Nanobody side chains at a surface of a bacterial UPF0251 protein

This site on the bacterial UPF0251 protein SAMN04487824_12715 posed a mixed chemical problem. Aliphatic side chains lay among acidic and basic ones, alongside a run of glycines that offered little but backbone. A nanobody had to cover the nonpolar surface without stranding polar groups away from water or a partner.

Target sequence: MAGRKEKPRRVGIVPEYVSFSPGGLDAPRERRVQLTLDELEAIRLIDLEGLDQHQAAERMCVARATVAAVYARARHDIADALVNGKKIAIGGGSVTLAPLATRATPWPHKLEKNMTRIAVTHEDGNVFQHFGRTQSFKLYDVEDGKVVTSQVVGAGGVSHGALAGLLAENGVDVLICGGLGGGALAALQRAGVRVYGGAQGPADDAVASYLAGSMQQTDEASCDHHGHHEGGCGHGGCGH

Starting nanobody (VHH): EVQLVESGGGLVQAGGSLRLSCVASGIDIYNYPMAWYRQPPGNERDWVATIFLDRIKYADSVKGRFTVSRDNAKNTLYLQMNSLEPEDTATYYCWDEFFEIWGQGTLVTVSS

Folding the sequences together gives this model.
Amino acid sequence: MAGRKEKPRRVGIVPEYVSFSPGGLDAPRERRVQLTLDELEAIRLIDLEGLDQHQAAERMCVARATVAAVYARARHDIADALVNGKKIAIGGGSVTLAPLATRATPWPHKLEKNMTRIAVTHEDGNVFQHFGRTQSFKLYDVEDGKVVTSQVVGAGGVSHGALAGLLAENGVDVLICGGLGGGALAALQRAGVRVYGGAQGPADDAVASYLAGSMQQTDEASCDHHGHHEGGCGHGGCGH
Amino acid sequence: EVQLVESGGGLVQAGGSLRLSCVASGIDIYNYPMAWYRQPPGNERDWVATIFLDRIKYADSVKGRFTVSRDNAKNTLYLQMNSLEPEDTATYYCWDEFFEIWGQGTLVTVSS
């Protein structure tokens, strides 16, 4: 007998691609399997990242037996799609997104190299005030003064000393932030990232101010306390 | 079973604004990739924007003018359209990529 409400499973990715179709021979058609977001997460944690089912259950905030069942369904449906030439469609499931600091969010490619990519240190829609402790960025790809795309990305668990490199490797041209230390500013400048500090409030408004020409570039470090105390998102434990 | 119902279309002058709604039933719109498309008179449907979980993407033609949002409690997807131009005239459709289901559409006419 069914009807029992499923406990939400924590997932650590927003998939970029949600449809996979057979490409061989003519005539694959309309048959498909559903891969729910929690099923995708189980495959990702166990088969791609190499965790065992206990570790995956901790990440997903559910019992190991639940992970075993989810994982068995996922493997069966993927095998069915591969063997029988079915489309894999990704969506659904009883899920919650993991905190941004713990998400494996792929950083998108710039659509065109002449676009300006703006990164904002980000927490819950607002500019996060400490660059070295930010757990996410909101990216804005801009063409002709207009935002083309925006997406929140995780900082990937990198150390605060590696954040400048992360931004540069991902084509970020402009950083908007609250405060940052002199070491971070120097690293960003070496990486060719223009820095606009002192921002507060909604991230979207900060970007609008930048695009309107209302922000001044930061050439000297603002205050950043020298404590090594990490931010509030220290671990991704299950809150239930 | 999955049903999408658009509303909010109408006649608006160039430079004006309009907000479209898409009420979904039979799915939780947060967990499925949702999109807005539009079909100008006599033309094919064009992609406008996509939303999935916390990720949003826009077509070049609407960037900076249109904003997608949703209200999960009402299971409703929104399209806020600002700085409307006559070429924005179209029937606007809500689309669920997973179920491949269209709404019935809502007509937007932008006069000069």

All structures and outcomes here were computed rather than measured, so every effect on binding is a prediction. Residues were numbered sequentially along each chain, with no antibody scheme.

In the starting model, the binder's CDR1 lay against the target's glycine loop, G91 to G93. CDR2 covered target V14, P15, V18, L37 and L97 and formed salt bridges with target E16 and R103, while CDR3 met the target strands carrying R32, Q34, K87 and A89. Each mutant was compared with the parent sequence, meaning the best design at that point.

F98L, in CDR3, left the predicted interaction about the same and was not kept. The phenylalanine had touched target R32, Q34, A89, I90 and G91, with a backbone hydrogen bond to R32. Leucine retained Q34, A89 and G91, and binder E100 gained a salt bridge to target R32, which may have offset the losses.

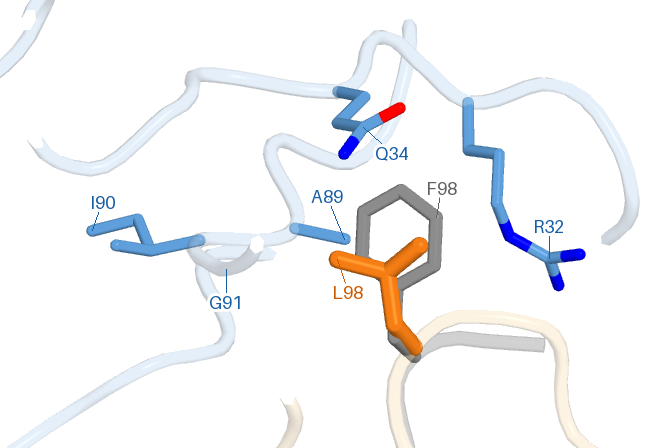
F98L beside target R32, Q34, A89, I90 and G91, with the old side chain gray, the new one orange and target residues blue. The close-ups each come from a single predicted structure, whose polar contacts are dashed; a bond that most other predictions lack is treated as absent in the text.

F52R, in CDR2, was expected to reduce affinity and was set aside. The ring had rested against target P15, V18 and L37. Arginine still reached V18 and hydrogen-bonded to the target backbone at P15 and E16, but it lost L37. The new bonds apparently did not repay the cost of putting a charge on nonpolar surface.

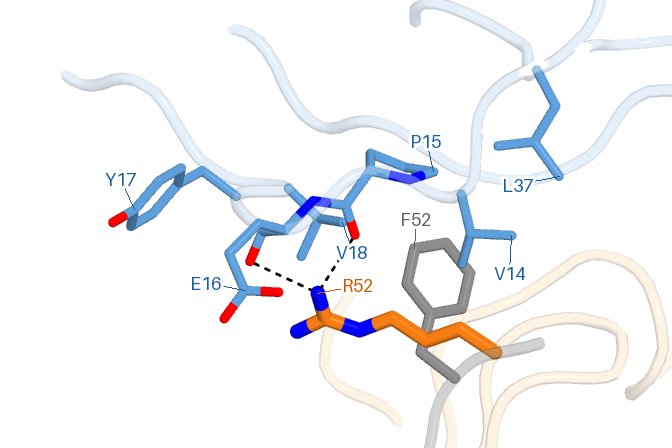
F52R with target V14, P15, E16, V18 and L37.

With F98V, the modelled interaction got stronger, and this mutant became the parent sequence. Valine preserved the backbone hydrogen bond to target R32 and the contacts with Q34 and G91, while giving up A89 and I90. Those contacts alone did not explain the gain. A compact, beta-branched residue may have held the backbone in a better shape against the target strand.

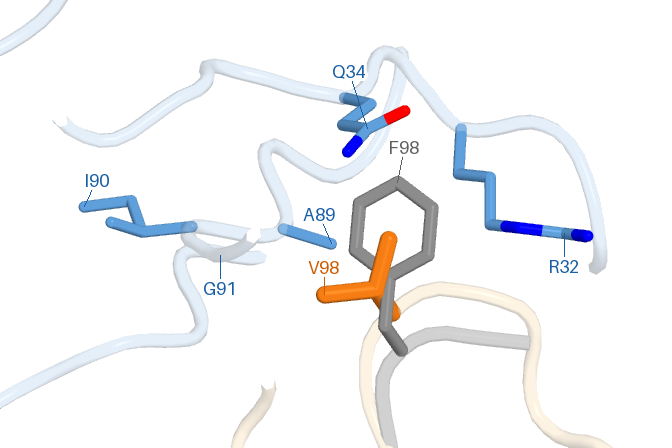
F98V with target R32, Q34, A89, I90 and G91.

D54E, in CDR2, was neutral in the prediction, so aspartate stayed. Both acids formed the salt bridge with target R103. The longer glutamate also reached target L97, with no evident benefit.

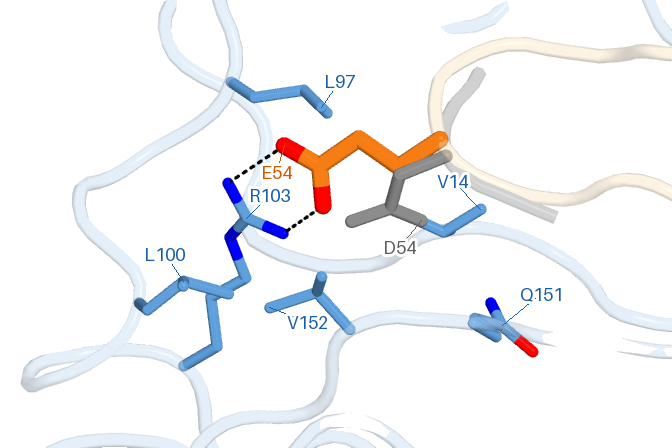
D54E among target V14, L97, R103 and V152.

For E100K, in CDR3, the predicted effect was negative, and glutamate was retained. Reversing the charge removed the salt bridge to target K87 and left lysine just grazing target S19 and R32. With K87 and R32 both basic, this part of the target probably suited an acid better.

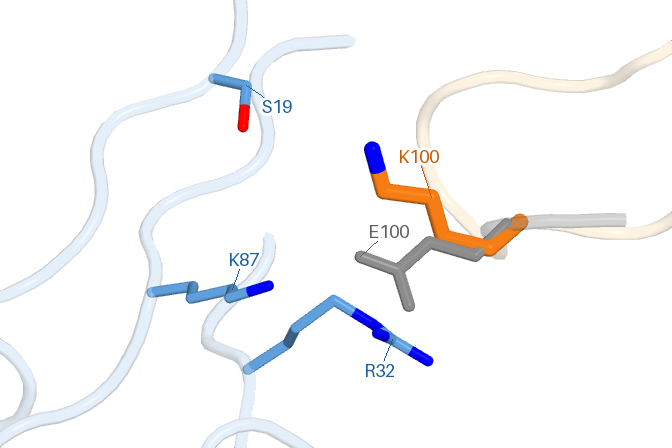
E100K near target S19, R32 and K87.

F52L came out ahead in the prediction and was carried forward with V98. Leucine kept the contacts with target P15 and L37 and exchanged V18 for V14. Nearby, binder K57 gained a salt bridge to target E16, while binder R55 lost several contacts, including its hydrogen bond to the backbone of target P15. A branched aliphatic group may have fitted this patch better than a flat ring, although the shifted neighbors could also have contributed.

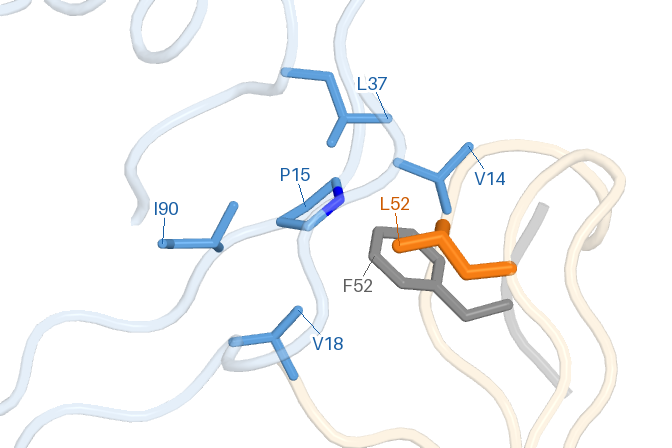
F52L with target V14, P15, V18, L37 and I90.

Y30L, in CDR1, made no appreciable difference to predicted binding and was not adopted. Tyrosine had only brushed target L97, and leucine found no lasting contact, as might be expected at the edge of an interface.

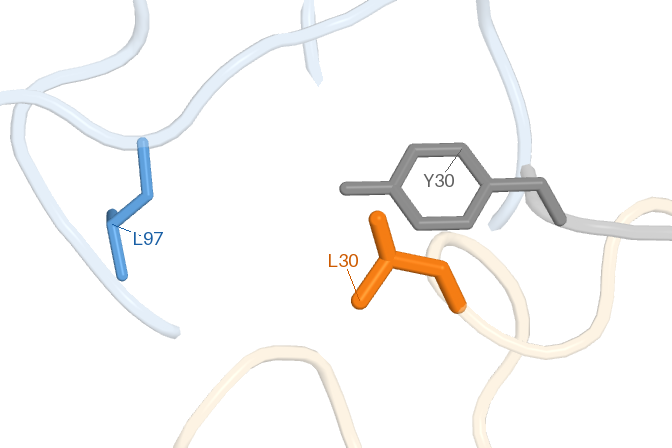
Y30L and target L97.

Y32R, also in CDR1, was expected to hurt, and the parent sequence stood. Tyrosine had hydrogen-bonded to target Q34 and lain against G91 and G92. Arginine made only glancing contact with Q34 and G92, and binder F99 lost a backbone hydrogen bond to target R32. Glycines leave the backbone exposed, and a ring probably covered it better than a flexible, charged chain.

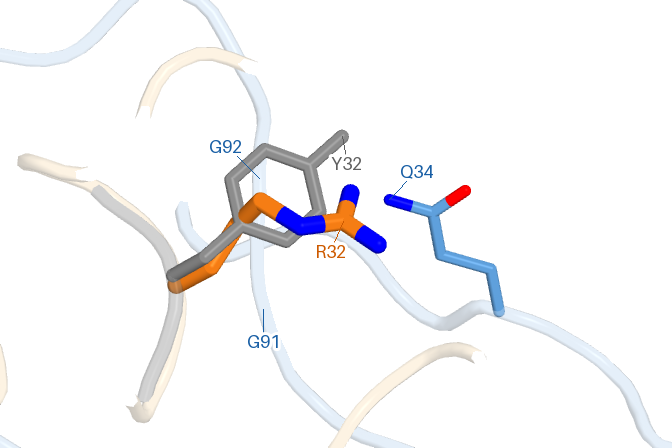
Y32R with target Q34, G91 and G92.

L53Y, in CDR2, weakened the modelled interaction and was dropped. Tyrosine touched the same target residues as leucine: V14, L37 and L97. Elsewhere, binder N31 moved a hydrogen bond from the backbone of target G93 to that of V95, and binder Y32 lost its bond to target Q34. The larger ring seemed to fit only by disturbing the surrounding interface.

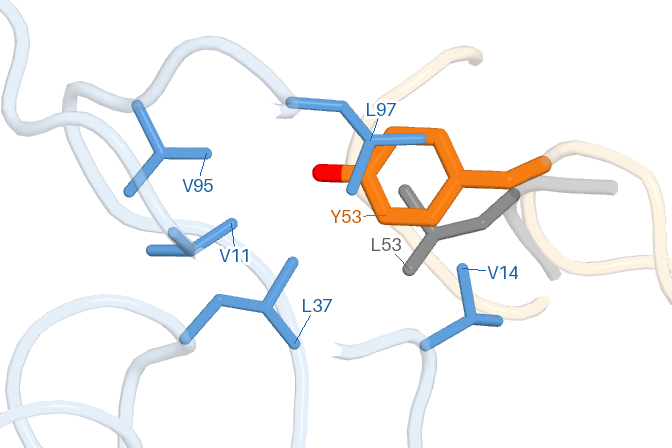
L53Y with target V14, L37, V95 and L97, the old binder superposed on the new pose.

L53S came out far behind in the prediction, so leucine remained. Serine touched target V14 but no longer reached L37 or L97, and binder D54 also lost target L97. A small polar group presumably left much of the nonpolar patch uncovered, a loss that new contacts elsewhere did not make up.

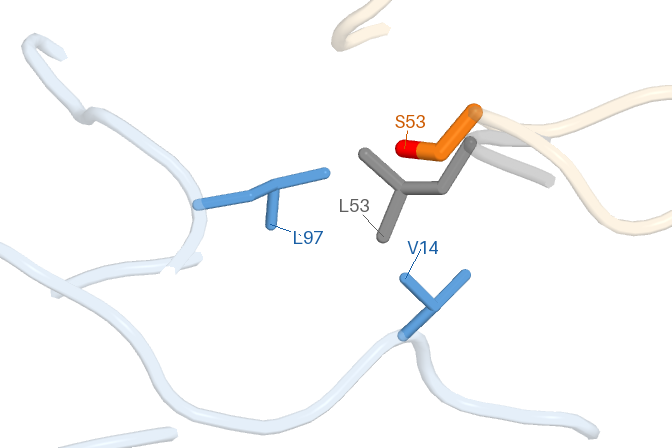
L53S with target V14 and L97, the old binder overlaid on the new pose.

L52E was expected to reduce affinity sharply and was discarded. Where leucine had sat against target V14, P15 and L37, glutamate only skimmed the surface. As with arginine at this position, the likely cost was drawing a charge out of water without an opposite charge to pair with it.

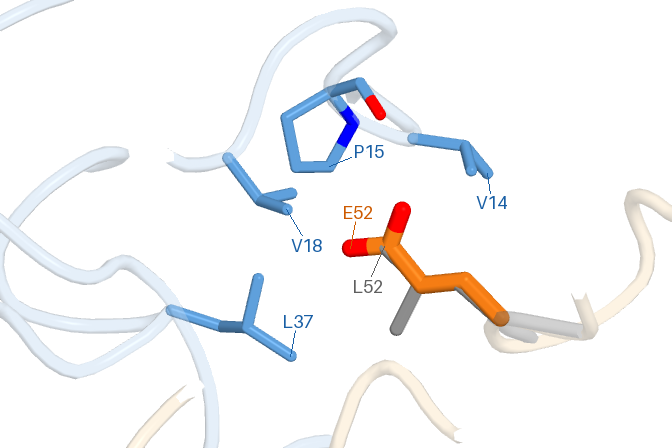
L52E with target V14, P15, V18 and L37, the old binder aligned to the new pose.

The predicted effect of L53R was strongly negative, and the parent sequence was unchanged. Arginine reached target V14 and L97 but lost L37, while binder D54 and R55 lost their contacts with target L97 and V14, respectively. Taken with tyrosine and serine, this suggested that the position needed both the size and the nonpolar character of leucine.

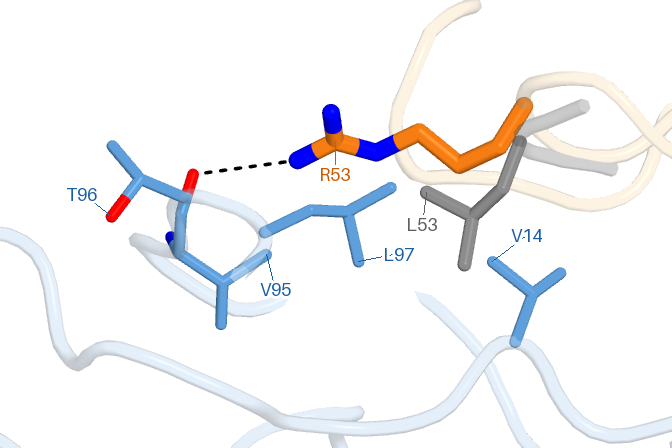
L53R with target V14, V95, T96 and L97, the old binder superposed on the new pose.

N31T, in CDR1, was expected to enhance affinity and joined L52 and V98 in the parent sequence. Threonine kept the backbone-to-backbone hydrogen bond with target G92, gave up asparagine's bond to the G93 backbone, and added contact with target L37. Contact with target G91 passed from binder Y32 to P33. The threonine methyl group plausibly extended the nonpolar cover over L37.

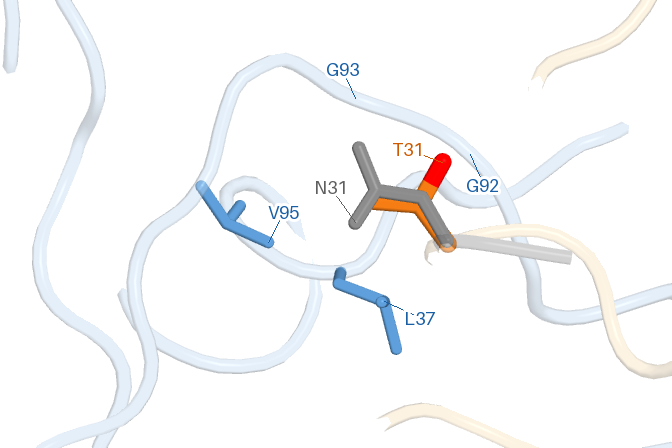
N31T with target L37, G92, G93 and V95.

V98Y fell behind the parent sequence in the prediction and was not kept. Tyrosine preserved the backbone bond to target R32 and the contact with Q34, but traded G91 for A89. Binder P33 also lost target G91. The result fitted the idea that this position preferred a compact side chain to an aromatic one.

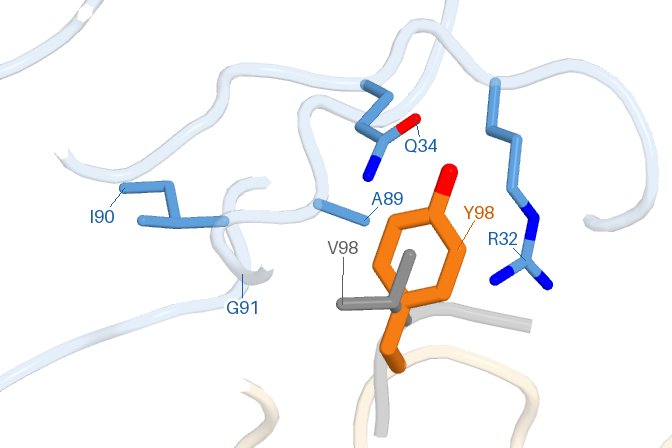
V98Y with target R32, Q34, A89, I90 and G91.

After T31D, the modelled interaction got weaker, so threonine stayed. Aspartate held the backbone bond with target G92 but lost L37, and binder V98 lost its backbone bond to target R32. Neither aspartate nor asparagine engaged L37, which supported that contact as a source of threonine's advantage.

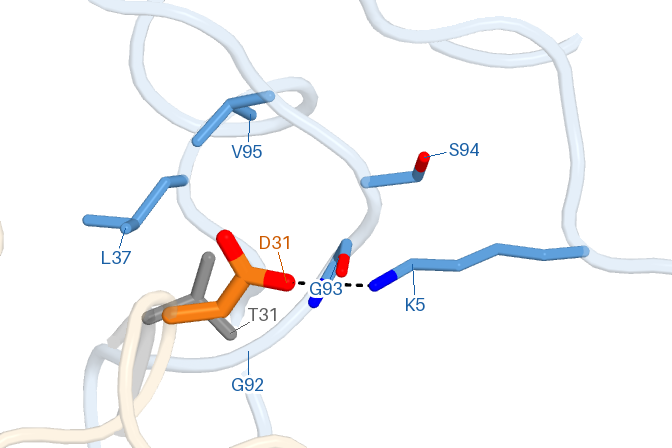
T31D with target K5, L37, G92, G93 and V95.

F99Y, in CDR3, came out level in the prediction, and phenylalanine was retained. Either ring made only marginal contact with target R32 and Q34, and the added hydroxyl found no steady partner.

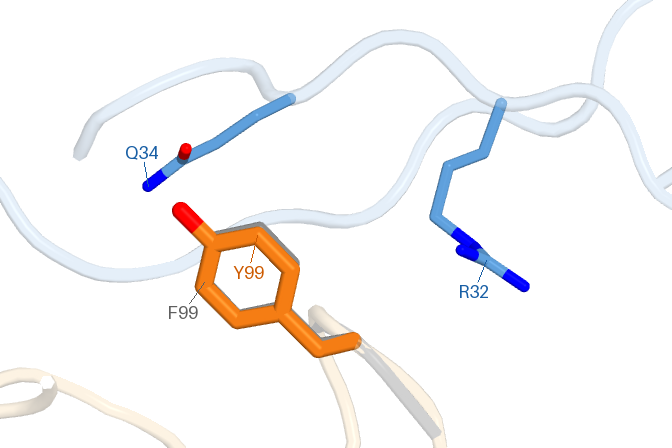
F99Y with target R32 and Q34, the old binder overlaid on the new pose.

The best design overall was N31T+F52L+F98V. It came out far ahead of the starting nanobody in the prediction, and its interface was modelled with confidence.

Final sequence: EVQLVESGGGLVQAGGSLRLSCVASGIDIYTYPMAWYRQPPGNERDWVATILLDRIKYADSVKGRFTVSRDNAKNTLYLQMNSLEPEDTATYYCWDEVFEIWGQGTLVTVSS

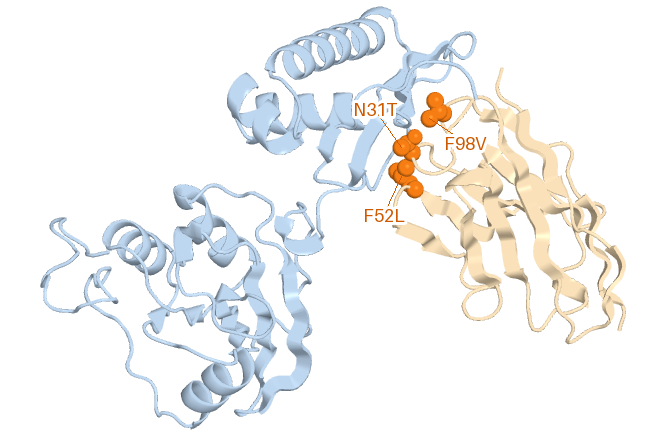
The whole final complex, with the target pale blue, the binder pale orange and the side chains changed by N31T+F52L+F98V as orange spheres.

For this target, the predictions favored above all medium-sized aliphatic side chains at binder positions 52 and 53, where leucines together covered target V14, P15, L37 and L97. Along the target's glycine loop, they favored threonine at binder position 31, bonded to the G92 backbone and reaching L37, and tyrosine at 32, lying against G92 and bonded to target Q34. At binder position 98 they preferred a compact valine with its backbone bonded to target R32.

Around this core, the favored design kept complementary charges: an acid at binder 54 for target R103, binder R55 and K57 for target E16, and binder E100 for target R32 and K87. Of these, only position 100 was tested by charge reversal. Binder positions 30 and 99 were indifferent to the changes tried. The predictions argued against charge at 52 or 53, a small polar residue or a bulky ring at 53, aromatics at 52 or 98, aspartate at 31, arginine at 32 and lysine at 100.